The target was an XRE family transcriptional regulator from Eubacteriales.

Target sequence: MQEKRTDELDELLETMKPEQLGDYYKDNKKYMADDKKTFSYYMKDVLANKNLMCTNRKICLKDIYSIAGVSESYGEKILNMEKHTKNRDLILRFCIAGHFLLDEVNRALKLYGMNPLYAKDKRDACFIVAINNRKYELFEIDDMLERQGLKKISKEE

Starting minibinder sequence: FDEDYDYDFKSYFAYNNALVQFDYFLSYQLEQGILSKEEIQKLFEIHFKKFIEAYQRLRENGPDEDEDDYDELVDFMEYLVEEYQQ

The two are predicted to dock like this:
Amino acid sequence: MQEKRTDELDELLETMKPEQLGDYYKDNKKYMADDKKTFSYYMKDVLANKNLMCTNRKICLKDIYSIAGVSESYGEKILNMEKHTKNRDLILRFCIAGHFLLDEVNRALKLYGMNPLYAKDKRDACFIVAINNRKYELFEIDDMLERQGLKKISKEE
Amino acid sequence: FDEDYDYDFKSYFAYNNALVQFDYFLSYQLEQGILSKEEIQKLFEIHFKKFIEAYQRLRENGPDEDEDDYDELVDFMEYLVEEYQQ
Repeated sequence: MQEKRTDELDELLETMKPEQLGDYYKDNKKYMADDKKTFSYYMKDVLANKNLMCTNRKICLKDIYSIAGVSESYGEKILNMEKHTKNRDLILRFCIAGHFLLDEVNRALKLYGMNPLYAKDKRDACFIVAINNRKYELFEIDDMLERQGLKKISKEE
Repeated sequence: FDEDYDYDFKSYFAYNNALVQFDYFLSYQLEQGILSKEEIQKLFEIHFKKFIEAYQRLRENGPDEDEDDYDELVDFMEYLVEEYQQ
């Protein structure tokens, strides 16, 4: 199931009358069904907002692909959902490289058809704590994971 | 990536980086018009076989690999086949 800021849309729909539905589709067109484009647009939208907040260095898609350990061509096909991956860690590396907030990471995972970070999963809890403490260097998260005997997130040795 | 390129990888990290560089190398040749699509396809077939053989050696003699890391690598290698062998 695709999600497009569902909490905001759910609140809007809660009071909406049937005759307003056509306007709802028009006003929210970019959030409506196109599962492949929805993930891509969301990822790029989050990154654009991060870049507006950054005065010294922009985080571009090339940086995300490099940090995630994939080529630009392959990374773009994954981002655009032209090539599907089953590897949740790759999507997590994209989000961490982009300095995504926890709710942004969880929405990205759901839009890609993956489970959100879950506090009762030991490894996911590590990611949640790292993100909430703004630990976005993969080697820092690897250190946290290794201290708990958990599999690393980076492609590093 | 010439005839003398050394496919002796000691780690999955080095292997993955080499595959990434291989993708960049091929795409550059094609994008700049240096090699035709047919020439790229032939070059890919030669070197990709060497990558496959090197991977087998790494699995037999190298560190253990997590199954999810294996799946990610297989996904990338399938992408390379689709991109350059077709």

Nothing was measured in a lab: every structure and every effect described here came from a computer prediction.

## Variant 1: E72L

The binder's E72, in helix 3, formed salt bridges with target R93 and K155 and a hydrogen bond with target N87. When it became leucine, computed binding went down, and the variant could not be placed reliably on the target. Leucine has neither a charge nor a polar group, so it probably left this basic patch without a partner.

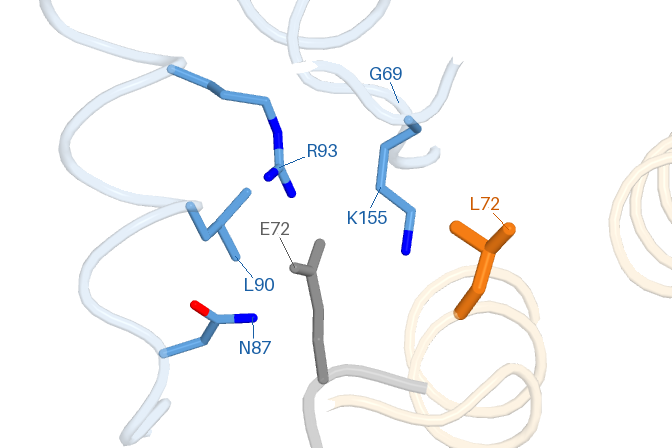
E72L laid onto the parent's pose, with the old side chain in gray, the new one in orange and target G69, N87, L90, R93 and K155 in blue. Only one of the repeated predictions is pictured each time, with dashes for its possible hydrogen bonds; only those that persist from model to model count as bonds in the text.

## Variant 2: N16K

In binder helix 1, N16 hydrogen-bonded to the backbone of target G69 and rested against target K155. A lysine here was predicted to be damaging. No dependable binding arrangement emerged, but the longer side chain may have lost the backbone bond while bringing a positive charge close to K155.

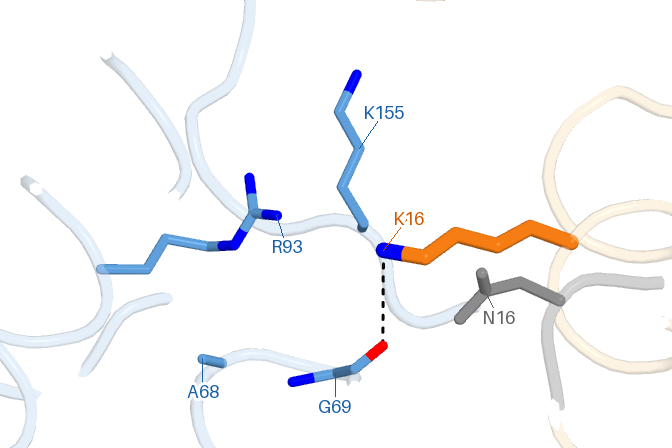
N16K with target A68, G69, R93 and K155.

## Variant 3: F76L

This replacement put leucine in place of binder F76, whose ring lay against target Y74 from helix 3. Computed binding dropped, and the binder's position became uncertain. Leucine is also hydrophobic, which suggests that Y74 was better served by the broad, flat surface of phenylalanine.

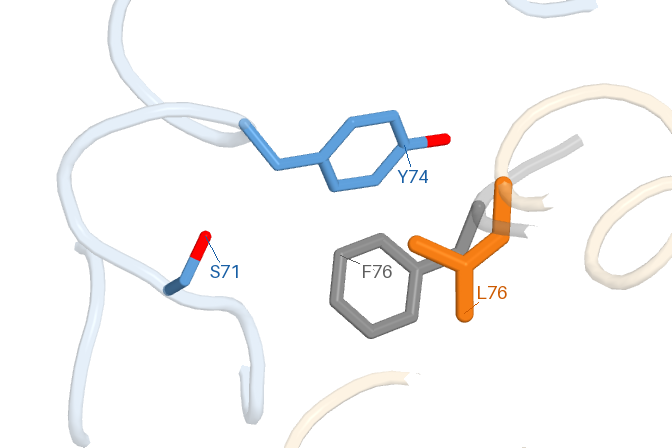
F76L beside target S71 and Y74.

## Variant 4: S27H

Binder S27, in helix 1, had no consistent contact with the target. Changing it to histidine was predicted to be advantageous. The new ring leaned on target S73 and hydrogen-bonded to it, apparently spanning a gap that serine was too short to cross. S27H became part of the parent sequence, the design on which further variants were built.

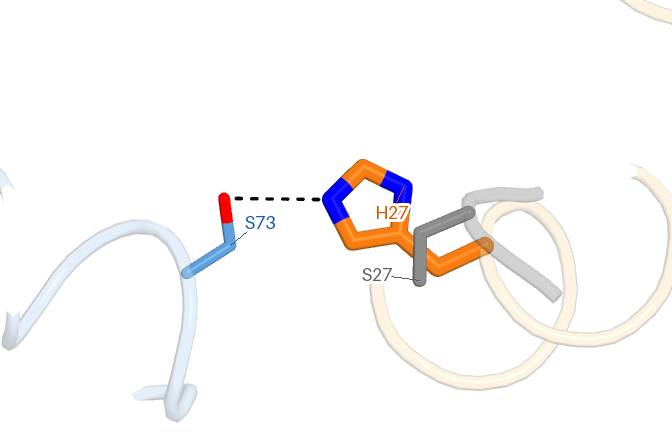
S27H with target S73.

## Variant 5: L43E

L43 sat in binder helix 2 and made no lasting contact with the target. With glutamate in its place, computed binding went down sharply, and no trustworthy complex was predicted. Direct contacts did not explain this. One possibility is that the leucine helped hold the binder's helices together, a job poorly suited to a charged side chain.

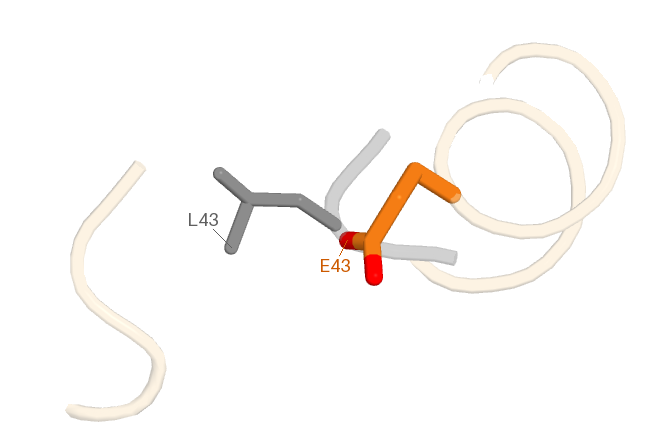
L43E, with no target residue close enough to draw.

## Variant 6: D2P

Proline replaced D2, a residue in the binder's N-terminal loop with no regular partner on the target. Computed binding went up, and D2P was carried forward.

The proline found no partner either, although binder Y12 gained a hydrogen bond to target K155. Because proline restricts the backbone, it may have acted indirectly by settling the loop that leads into helix 1.

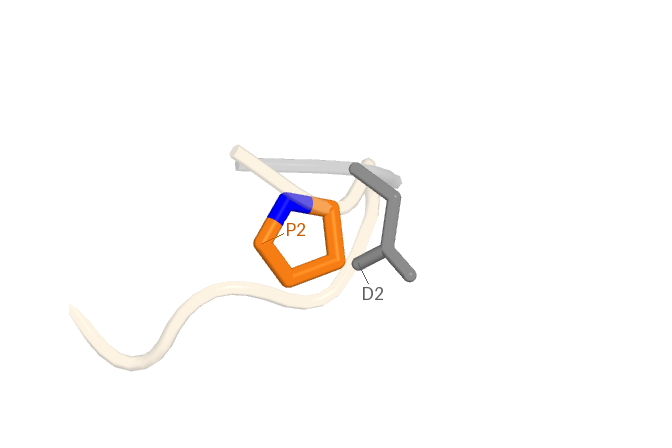
D2P, with no target residue within drawing range.

## Variant 7: D75E

From binder helix 3, D75 only grazed target Y74, K83, T85 and K86. Lengthening it to glutamate was predicted to be advantageous, and the replacement joined the parent sequence.

E75 lay against target T85 and hydrogen-bonded both to that residue and to the backbone of K86, while binder Y79 lost a contact with target K83. The charge was unchanged, so the likely benefit was reach: an extra methylene brought the carboxylate within bonding distance of this target loop.

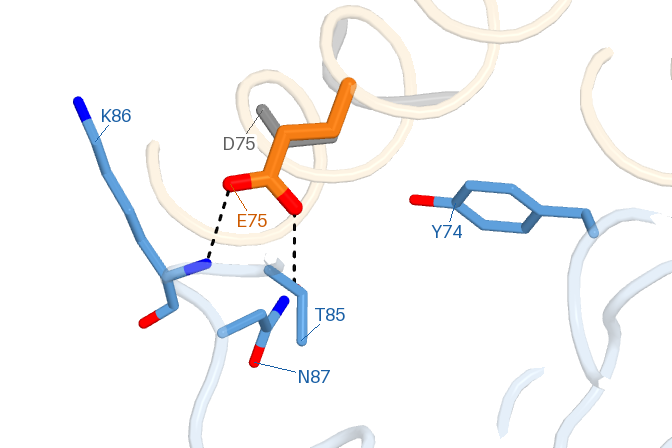
D75E alongside target Y74, T85, K86 and N87.

## Variant 8: F76H

Binder F76, the partner of target Y74, was exchanged for histidine. Computed binding fell steeply. H76 still touched Y74, and binder D23 and H27 even gained contacts with target S73. Together with F76L, this suggested that simply touching Y74 was not enough. Histidine is aromatic but smaller and more polar, leucine is nonpolar but has no ring, and phenylalanine offers both qualities.

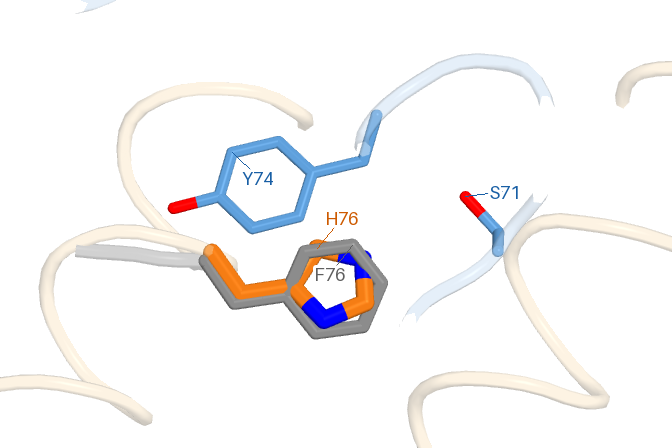
F76H beside target S71 and Y74.

## Variant 9: Y79R

Y79, in binder helix 3, nestled against target S73, Y74 and K77 and formed a hydrogen bond with S73. Arginine at this position was predicted to be severely damaging, leaving no well-defined binding mode. It probably gave up useful ring packing and placed a positive charge beside that of K77.

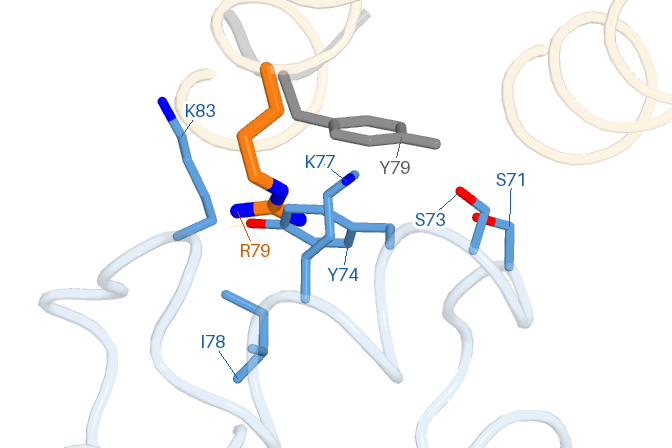
Y79R laid onto the parent's pose, with target S71, S73, Y74, K77, I78 and K83.

## Variant 10: F13Y

In binder helix 1, F13 lay against target K155 and E156. Tyrosine was predicted to be tolerated, with no clear gain, so the parent sequence kept phenylalanine. Y13 preserved both contacts and also reached target E157. The added hydroxyl seemed to matter little against this charged end of the target chain.

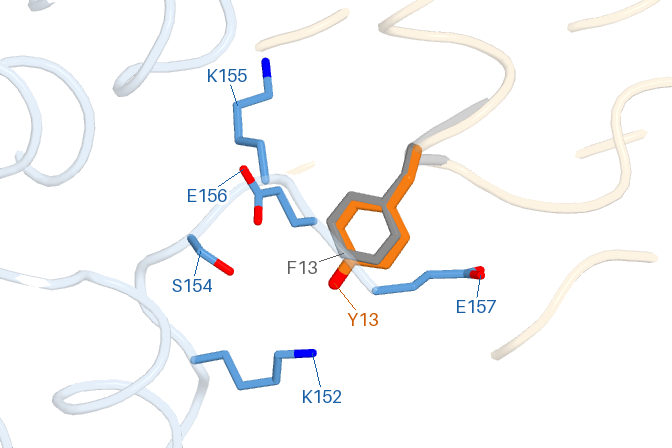
F13Y with target K152, S154, K155, E156 and E157.

## Variant 11: F13K/F76L/E83M

Three binder residues changed together: F13, which touched target K155 and E156; F76, which touched target Y74; and E83 in helix 3, which brushed target S73 and K77. Computed binding went down by a large margin.

K13 hydrogen-bonded to the backbone of target S154 and contacted K155 and E157, L76 stayed against Y74, and M83 remained peripheral. Among other shifts, binder N16 lost its bond to target G69, and a salt bridge to target K151 passed from binder D69 to D68. F76L was a plausible contributor, having lowered computed binding alone, but the three effects could not be separated.

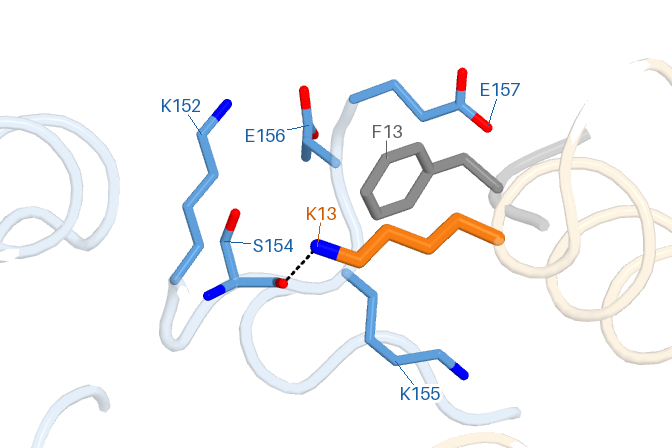
F13K with target K152, S154, K155, E156 and E157.

## Variant 12: E82Y

Near the end of binder helix 3, E82 formed a salt bridge with target K83. Replacing it with tyrosine was predicted to be damaging. The ring rested against K83, and binder H27 gained a hydrogen bond to target S73, but these contacts apparently did not make up for the lost charge pair.

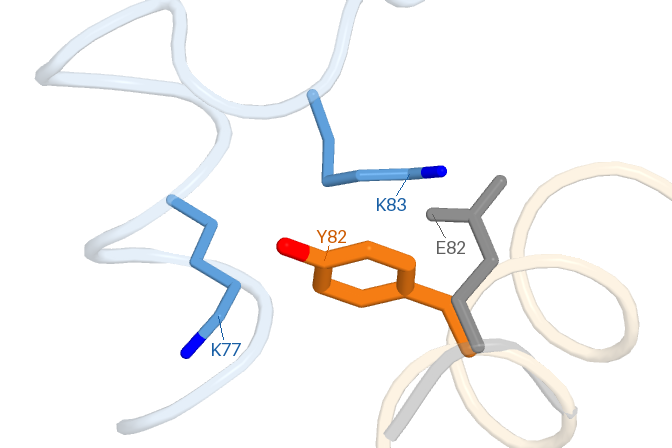
E82Y near target K77 and K83.

## Variant 13: E78D

Binder E78, also in helix 3, had no stable target contact and was shortened to aspartate. Computed binding stayed about level, and the replacement was not kept. D78 only skimmed target K83, so side-chain length probably counted for less here than at position 75.

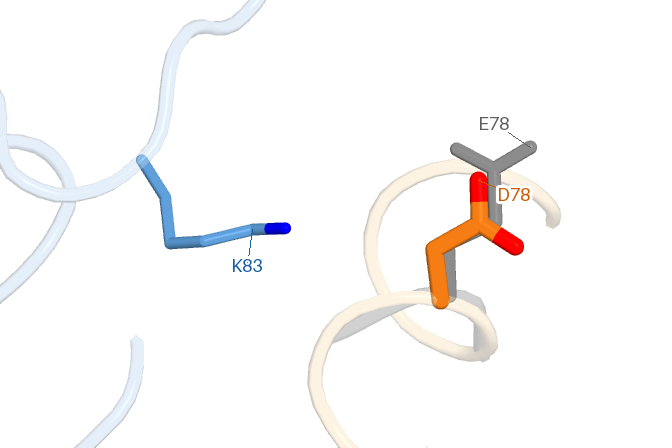
E78D with target K83.

## Variant 14: V20L

V20, in binder helix 1, fitted against target V70 and S71. Enlarging it to leucine sent computed binding down. L20 kept both neighbors and also touched target G69, so more contact did not mean a better fit. The helix may have sat too close to this target loop to take the extra bulk comfortably.

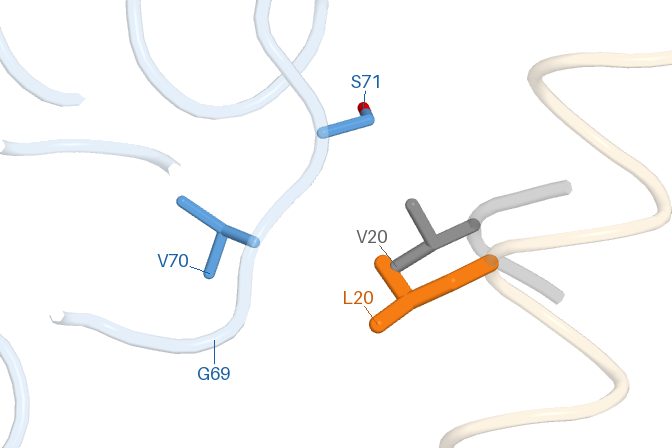
V20L against target G69, V70 and S71.

## Variant 15: A14M/V20A/F76L

This variant altered binder A14, a helix 1 residue without a steady partner, along with V20, which met target V70 and S71, and F76, which met target Y74. The combination was predicted to be highly damaging, and its docking was too uncertain for contacts to be read. Shrinking two hydrophobic contact residues at once was a likely cause, although neither A14M nor V20A was tested alone.

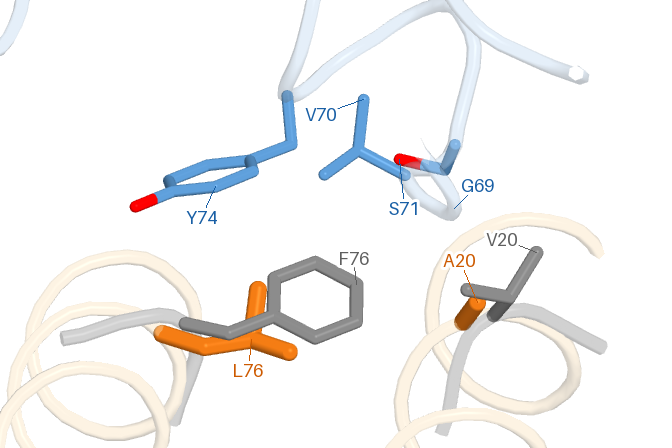
V20A and F76L with target G69, V70, S71 and Y74.

## Variant 16: A14E

Binder A14, which did not consistently touch the target, was next changed to glutamate on its own. The replacement was predicted to be tolerated, and the parent sequence stayed as it was. E14 formed no lasting contact either, so its charge presumably remained exposed to solvent.

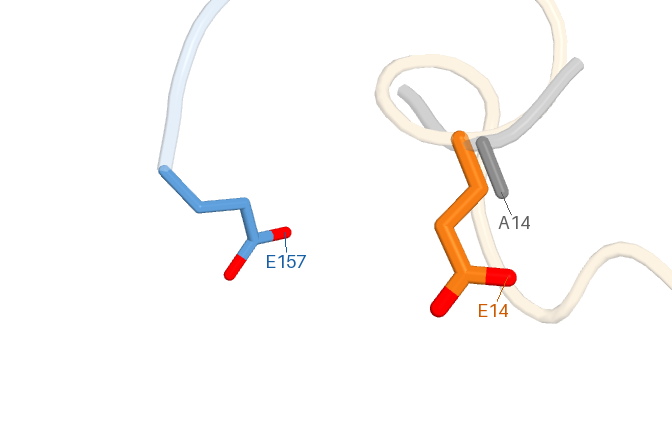
A14E with target E157.

## Variant 17: F13A/Y24N/Y79F

Three aromatic binder residues were replaced at once. F13 had touched target K155 and E156. Y24, in helix 1, had lain against target S71 and E72 and hydrogen-bonded to the latter's backbone. Y79 had contacted target S73, Y74 and K77, with a hydrogen bond to S73. Computed binding rose, and all three replacements entered the parent sequence.

A13 touched target E156 and E157, while N24 kept the S71 contact and the backbone bond. F79 lost the hydrogen bond but retained its packing and added target K83. Elsewhere, binder H27 engaged S73 through packing and a hydrogen bond, binder E72 reached target L90, and binder Y12 lost contact with target K155.

No single replacement could be credited. A reasonable reading is that the rings at 13 and 24 were dispensable, as was the hydroxyl at 79 when H27 could bond to S73.

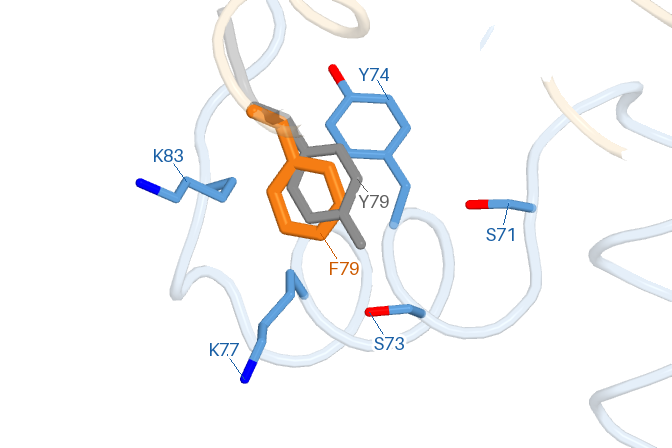
Y79F among target S71, S73, Y74, K77 and K83.

## Variant 18: F44H

F44, in binder helix 2, had no persistent contact with the target. With histidine there, computed binding went down heavily. H44 made no steady contact either, but the binder shifted on the target, and its D66 and D69 lost their salt bridges to target K151. As with L43E, a more polar residue may have disturbed the internal packing that positioned the binding surface.

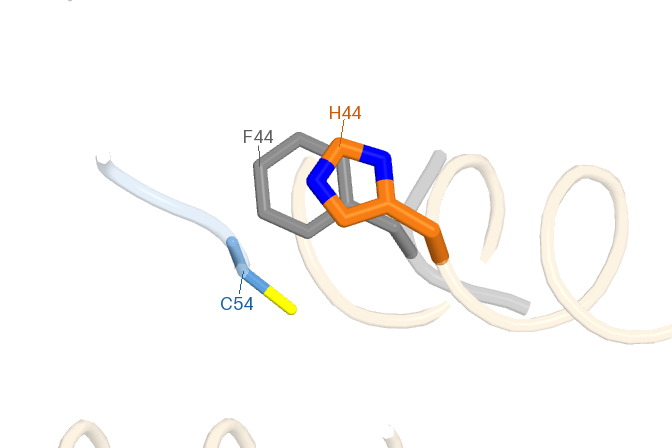
F44H with the parent binder laid onto the new pose, showing target C54.

## What the target wants from a binder

The best design was variant 17, which carried D2P/F13A/Y24N/S27H/D75E/Y79F. Its computed binding was far above that of the starting design, and its interface was predicted with confidence.

Final sequence: FPEDYDYDFKSYAAYNNALVQFDNFLHYQLEQGILSKEEIQKLFEIHFKKFIEAYQRLRENGPDEDEDDYDELVEFMEFLVEEYQQ

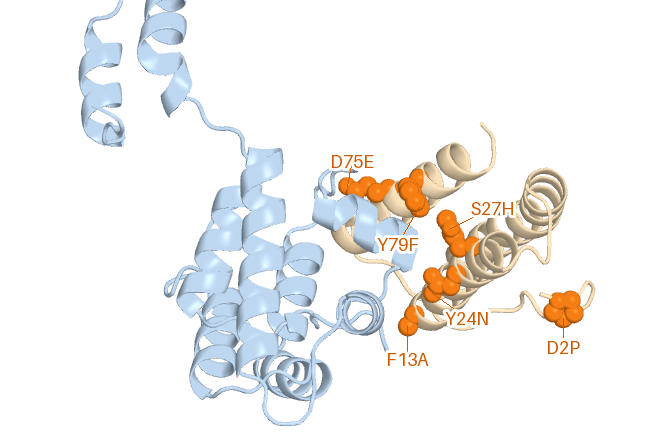
The whole final complex, with the target in pale blue, the binder in pale orange and the side chains that differ from the start as orange spheres.

The predictions favored a hydrophobic center on binder helices 1 and 3: a compact valine at 20 against target V70 and S71, phenylalanine at 76 against target Y74, and an aromatic ring at 79 against target S73, Y74 and K77. Beside it, they favored polar side chains able to reach a hydrogen-bond partner. In the final model, binder N16 and N24 bonded to the backbone of target G69 and E72, binder D23 to target S71, and binder H27 and E83 to target S73.

Acidic side chains suited the surrounding surface. Binder E72 paired with target R93 and K155, E82 with target K83, and D66 and D69, which were never varied, with target K151. At binder position 75, glutamate reached target T85 and K86 better than aspartate did. Binder positions 13, 14 and 78 appeared more forgiving, and proline at 2 was favored without any steady target contact.

The predictions argued against trading the salt bridges at binder positions 72 and 82 for uncharged bulk, adding positive charge at 16 or 79, enlarging V20, or giving up F76 for leucine or histidine. They also favored keeping binder L43 and F44 hydrophobic, probably because these residues supported the fold behind the interface.